Tuning a minibinder against an acyl carrier protein

The target is an acyl carrier protein from Streptomyces celluloflavus, a member of the family of small proteins that hold growing chains during fatty acid and polyketide synthesis. The sequence used here may be a single domain of it.

Target sequence: MNADARPTDTIHPADTTHPTASIRRIVLDFLEIEDAELTDTGRFREEYNASSLTAIEIQAELEREFRIVLGNEQARRMVNLATTCNVVGEALAEARAPGQTTAAHHGQRASA

The site is mostly helical. Target residues L53, I56 and A60 form a hydrophobic strip, bordered by the acidic E32, E57 and E63, the basic R45, the polar Q59 and N72, and a loop running through V69 and L70.

The starting binder has 68 residues: PSRRIRDLVTHFYKQFAAENGMREEDVTARQVWDYIVSKASAYDPDPNLSAVSEDVVRRVDRAHLAAQ

Predicted starting complex, target first:
Amino acid sequence: MNADARPTDTIHPADTTHPTASIRRIVLDFLEIEDAELTDTGRFREEYNASSLTAIEIQAELEREFRIVLGNEQARRMVNLATTCNVVGEALAEARAPGQTTAAHHGQRASA
Amino acid sequence: PSRRIRDLVTHFYKQFAAENGMREEDVTARQVWDYIVSKASAYDPDPNLSAVSEDVVRRVDRAHLAAQ
């Protein structure tokens, strides 16, 4: 086992927590609510009064932040923080390993 | 239009052009508006986008082209 990994080798333990923190920050900014108010399953539209405009603003910022494109079927799934994280996670996994058949992301929403 | 609205319109403007293999100068405000309405429909089948009208998109498009 190699303990002296290069800087790029040490980023893999942090990758699983980095997208979630950024996703949460973006959602909070556009919903304009306090951190303590946002739960994983609180619905953006019904509980936080998100408008359609707010929803597409969040989508646009997620697409910019992660350099992904979300289709309308994926957008329809983004009803709360948990499902949003799953959708973004799926899109990121596809971007990193396009064509992988064993990726838990593509055949299953493993991160959900 | 506000900075948030300009950033939103600019984002989808560029995404639309890229998805359709179009140059930015060939994309119309109507195309971008229709695209934005389609994106919003994923969240609400009758979306309220009064802050992002076709006219607002057109103004953002003119500013974008002038900056080139």

Its first helix lays I5, L8 and F12 along the strip, while R4, H11 and Q15 reach the target's glutamates. Its second helix contributes S38, K39, A40, A42 and Y43, and the following loop adds D44, L49 and V52. All the structures and binding effects described here are computed, and nothing has been measured. Each design is built on the best one so far, the baseline, and compared with it.

The first design combines F12M in the binder's first helix with A42L in its second, and the modelled interaction gets weaker. F12 rests against the target's A60, whereas methionine only grazes A60 and I56. Leucine at position 42 keeps alanine's contact with the target's N72 but loses A75. The binder's Q15 and S38 also give up their hydrogen bonds to E63 and N72. A flexible chain may replace a flat ring poorly, or leucine may be too bulky for its spot, but the two effects cannot be separated.

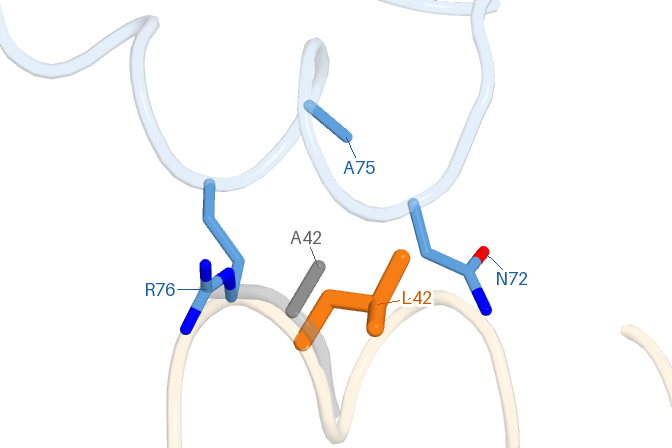
A42L beside the target's N72, A75 and R76, with the old side chain in gray, the new one in orange and target residues in blue. Each close-up shows one of several predicted models, with close polar atoms joined by dashes; the text goes by what most predictions agree on, which may be fewer bonds.

Pairing N48D, in the loop after the second helix, with R59E, in the third helix, brings a predicted gain. Binder residue 48 only brushes the target's S52 in either form, and residue 59 has no lasting target contact. The interface even sheds one of S38's hydrogen bonds to N72 and A42's contact with A75, so the contacts do not explain the gain. Both replacements are carried into the new baseline.

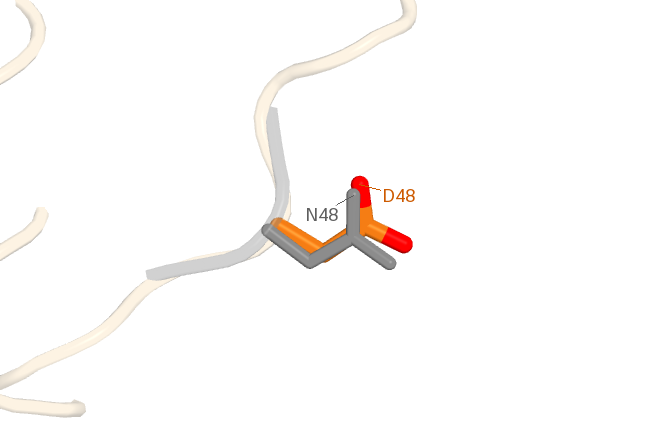
N48D, with the old binder overlaid on the new pose and no target residue near enough to draw.

With A51V, in that same binder loop, the modelled interaction is about unchanged. Alanine hardly reaches the target's L53, while the larger valine packs against it, and the binder's F12 picks up a contact with I56. The binder already covers L53 with I5 and L49, which may be why more hydrophobic contact adds so little. The baseline keeps its alanine.

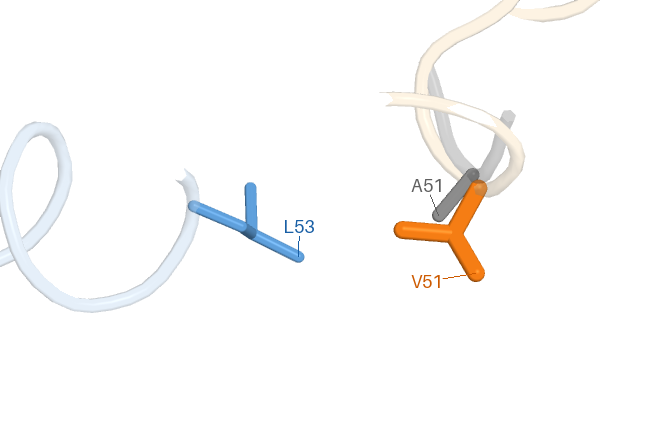
A51V next to the target's L53.

S38P and A40D, both in the second helix, produce a large predicted loss. S38 makes a backbone hydrogen bond to the target's N72, a residue that proline scarcely touches. A40 packs against the target's I56, while aspartate instead hydrogen bonds to S52. The binder's K39 also loses its bond to the L70 backbone, although F12 and L49 gain contact with I56. Proline can distort a helix, and a charge is costly beside a hydrophobic surface, so either replacement could be responsible.

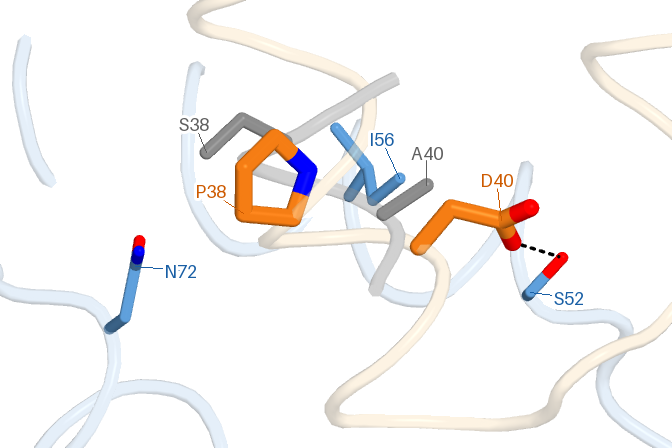
A40D and S38P with the target's S52, I56 and N72.

The modelled interaction weakens when Q15R and A18D go into the first helix together. Q15 hydrogen bonds to the target's E63. Arginine packs against that glutamate, forms a salt bridge with it and bonds to the backbone of L70. Meanwhile the binder's K39 leaves L70 for N72, and residue 18 has no steady contact before or after. Arginine may be displacing lysine from a useful position, though the aspartate cannot be ruled out. A new salt bridge does not guarantee a predicted gain.

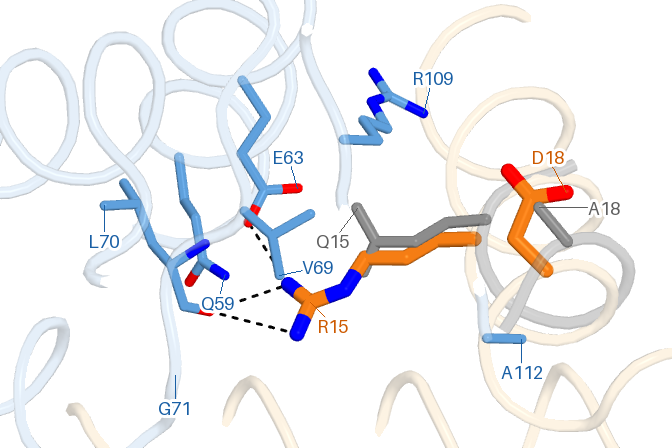
Q15R and A18D, with target residues including Q59, E63, V69 and L70.

Next come A18L and A42P, and the modelled interaction gets much weaker. Leucine gives binder position 18 a new contact with the target's V69, but proline at 42 loses alanine's contact with N72. Its neighbors suffer too, as S38 loses its backbone bond to N72 and A40 comes off I56. Farther away, the binder's R4 loses its salt bridge to E32, while H11 and Q15 gain packing on E63. The pattern suggests that proline disturbs the second helix, although it is not tested alone.

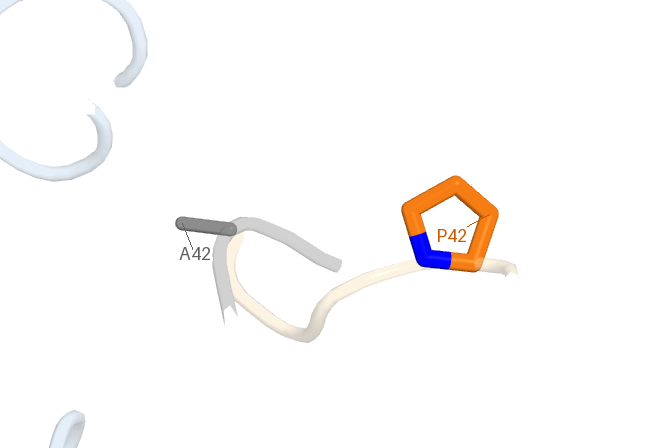
A42P, with the old binder superimposed on the new pose and no target residue within drawing range.

R3E reverses a charge near the start of the first helix and leaves predicted binding essentially level. Neither arginine nor glutamate holds a steady contact with the target. Unlike its neighbor R4, this binder position seems to have little part in the interface, and the baseline stays as it is.

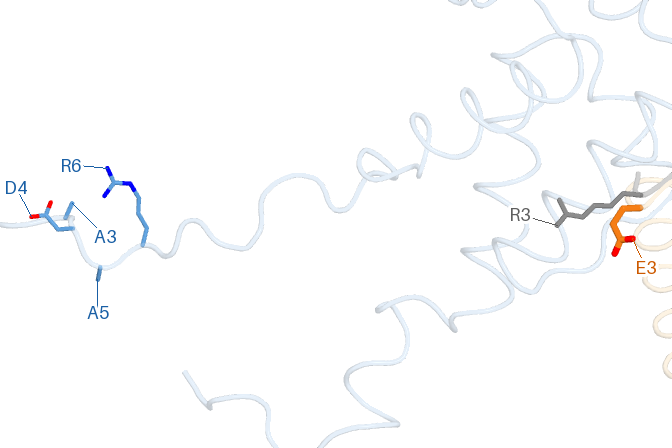
R3E with the target's A3, D4, A5 and R6.

A18S likewise makes no real difference to the modelled interaction. Serine, like alanine, finds no lasting partner on the target, and the only addition is the binder's H11 packing against E63. Position 18 evidently tolerates a small polar side chain, though that does not tell us what aspartate or leucine contributed earlier.

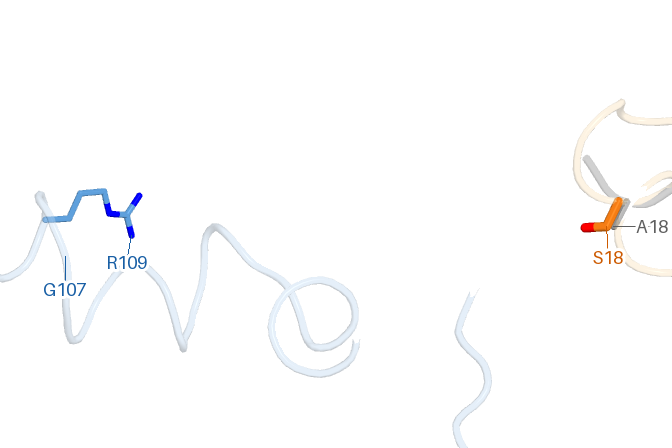
A18S with the target's G107 and R109.

A large predicted loss follows from F12K together with G21P, in the loop after the first helix. Lysine trades phenylalanine's packing on the target's A60 for a salt bridge with E63, and the binder's S38 loses its backbone bond to N72. Residue 21 has no steady target contact in either form. A charged chain is plausibly a poor cover for the hydrophobic strip, but replacing flexible glycine with rigid proline could also strain the binder's turn.

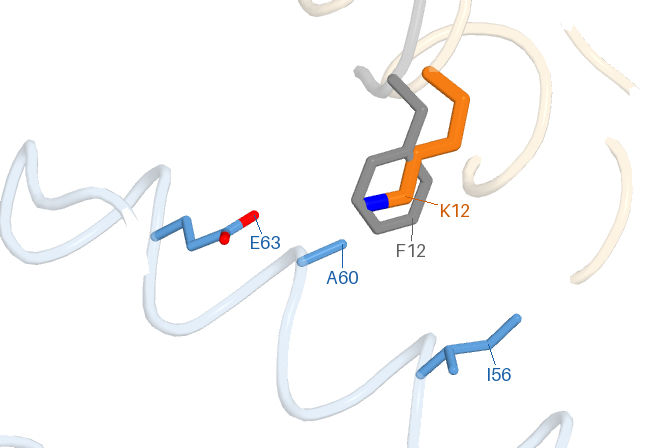
F12K among the target's I56, A60 and E63.

With D61M, in the third helix, the modelled interaction gets stronger. Neither side chain makes steady contact with the target, and the only new contact is the binder's H11 packing against E63. That also appears with A18S, without a gain, so it is a weak explanation. Methionine suits a helix better than aspartate does and may steady the binder's fold, though this is an inference. D61M joins N48D and R59E in the baseline.

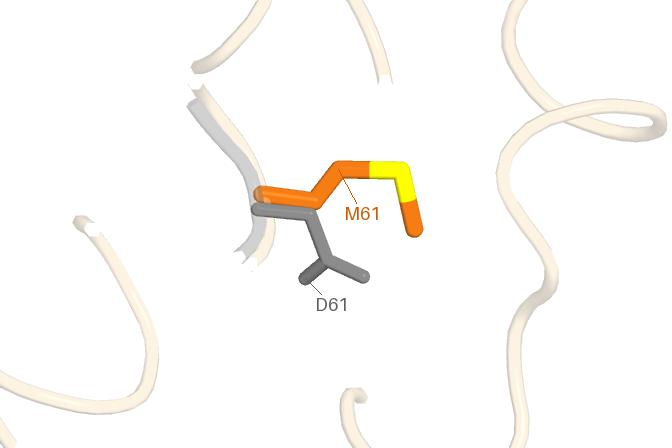
D61M, with no target residue close enough to show.

F12Y and E19L, both in the first helix, give neither a predicted gain nor a loss. Tyrosine keeps the ring against the target's A60, and its hydroxyl allows a hydrogen bond to the backbone of I56. Binder residue 19 only skims the target's V69, whether it is glutamate or leucine. Neither replacement is kept.

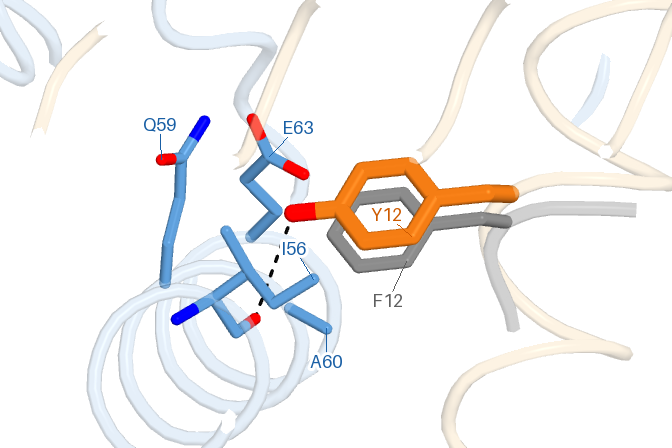
F12Y with the target's I56, Q59, A60 and E63.

After K39Q in the second helix, the modelled interaction holds steady. Lysine hydrogen bonds to the backbone of the target's L70, whereas glutamine bonds to Q59. One polar contact seems to stand in for the other, which suggests that neither the positive charge nor the L70 bond is essential. The baseline retains lysine.

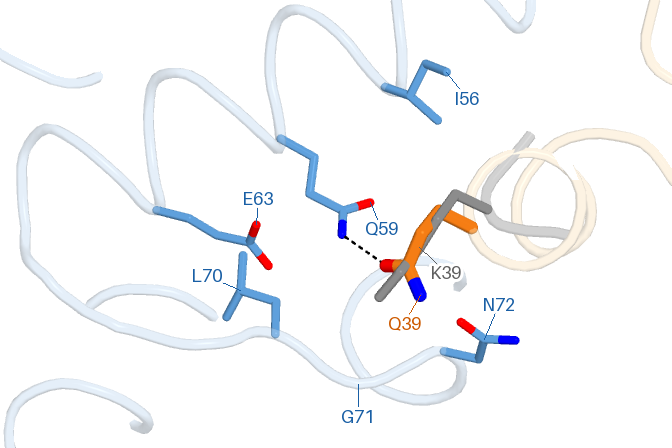
K39Q surrounded by the target's I56, Q59, E63, L70, G71 and N72.

On its own, F12Y leaves predicted binding about where it was. Tyrosine again preserves phenylalanine's packing on the target's A60 and adds the bond to the I56 backbone. That bond may only repay the cost of taking a hydroxyl out of water. Both aromatic side chains serve here, while the designs with methionine or lysine, each carrying another replacement, show predicted losses.

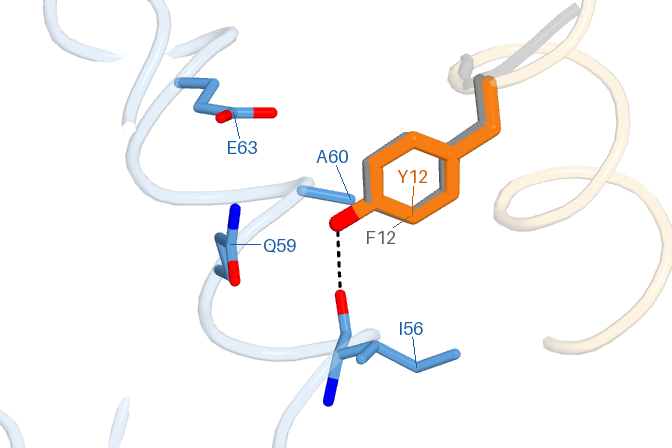
F12Y alongside the target's I56, Q59, A60 and E63.

Combining E19L with W33R, in the second helix, has no appreciable effect on the modelled interaction. The faint contact of binder residue 19 moves from the target's V69 to Q108 and A110 near the end of the chain. Residue 33 has no steady target contact as tryptophan or arginine, which may explain why such a drastic change in chemistry is tolerated. The baseline is unchanged.

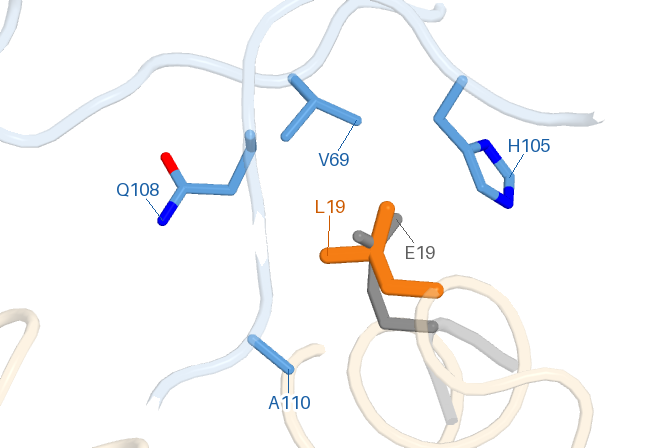
E19L with the target's V69, H105, Q108 and A110.

Y13H in the first helix and E59R in the third come out about even with the baseline in predicted binding. Neither binder position holds a target contact before or after. Since E59R restores the original arginine, this hints that N48D mattered more in the earlier pair, but the accompanying Y13H leaves that unsettled. Y13 and E59 stay.

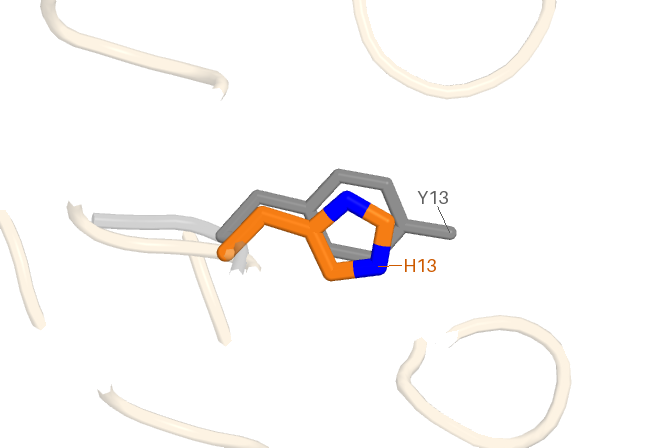
Y13H, with no target residue near enough to be drawn.

H11V with K39R results in a predicted loss. The binder's H11 packs against the target's A60, E63 and R64 and hydrogen bonds to E63. Valine keeps A60 and R64 but loses E63 altogether. Arginine at 39 retains the L70 backbone bond and adds its own salt bridge to E63, and the binder's R4 gains a bond to the F30 backbone. Losing histidine's reach and polarity is a plausible cause, given that position 39 accepts glutamine, but the bulkier arginine could also contribute.

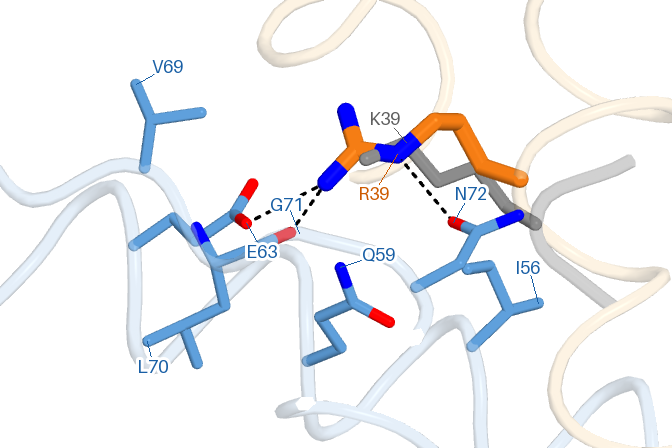
K39R with target residues including Q59, E63, L70 and N72.

F16Y and E19L, both in the first helix, leave the modelled interaction much the same. Binder residue 16 makes no steady target contact with or without the hydroxyl, and leucine at 19 only brushes the target's V69, as glutamate does. Across its pairings, E19L never forms firm packing or comes with a predicted gain, and neither replacement is adopted.

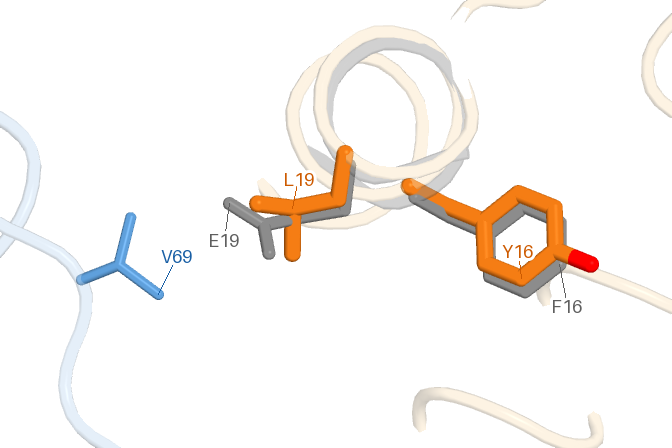
E19L and F16Y, shown with the target's V69.

The best design overall carries N48D, R59E and D61M: PSRRIRDLVTHFYKQFAAENGMREEDVTARQVWDYIVSKASAYDPDPDLSAVSEDVVREVMRAHLAAQ

Its modelled interaction is much stronger than that of the starting binder, and its interface is predicted with confidence. None of the three replacements makes a firm target contact, so their benefit is presumably indirect.

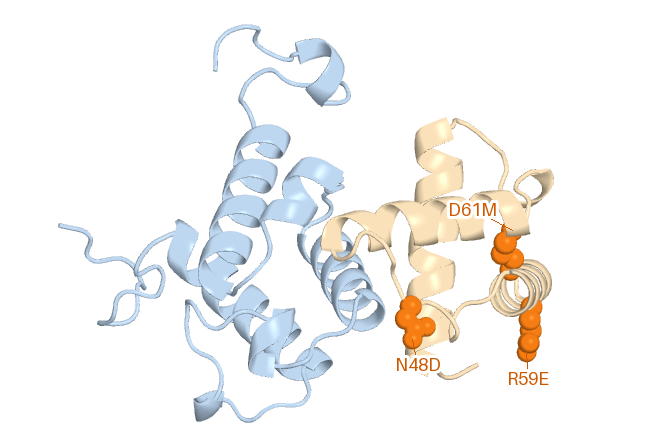
The whole final complex, with the target in pale blue, the binder in pale orange and side chains that differ from the start as orange spheres.

Against this target, the predictions favor hydrophobic cover for the central strip: binder I5 and L49 on L53, L8 and a small A40 on I56, and an aromatic ring at position 12 on A60. Around it they favor polar partners, with H11 and Q15 bonding to the target's E63, a hydrogen-bonding lysine or glutamine at 39, and S38 and a small A42 beside N72. The binder's R4 pairs with E32 and E57, D44 pairs with R45, and Y43 packs on A55, I56 and A75 while bonding to Q59. These last three persist in the best design but, like I5, L8 and L49, are never varied.

The predictions lean against prolines at binder positions 21, 38 and 42, charges at 12 and 40, and trading the existing contacts with E63 for salt bridges, though all of that evidence comes from paired replacements. Extra contacts at the edge bring little predicted benefit. What the models prefer is an intact interface, supported by aspartate at 48 and methionine at 61, with either glutamate or arginine apparently acceptable at 59.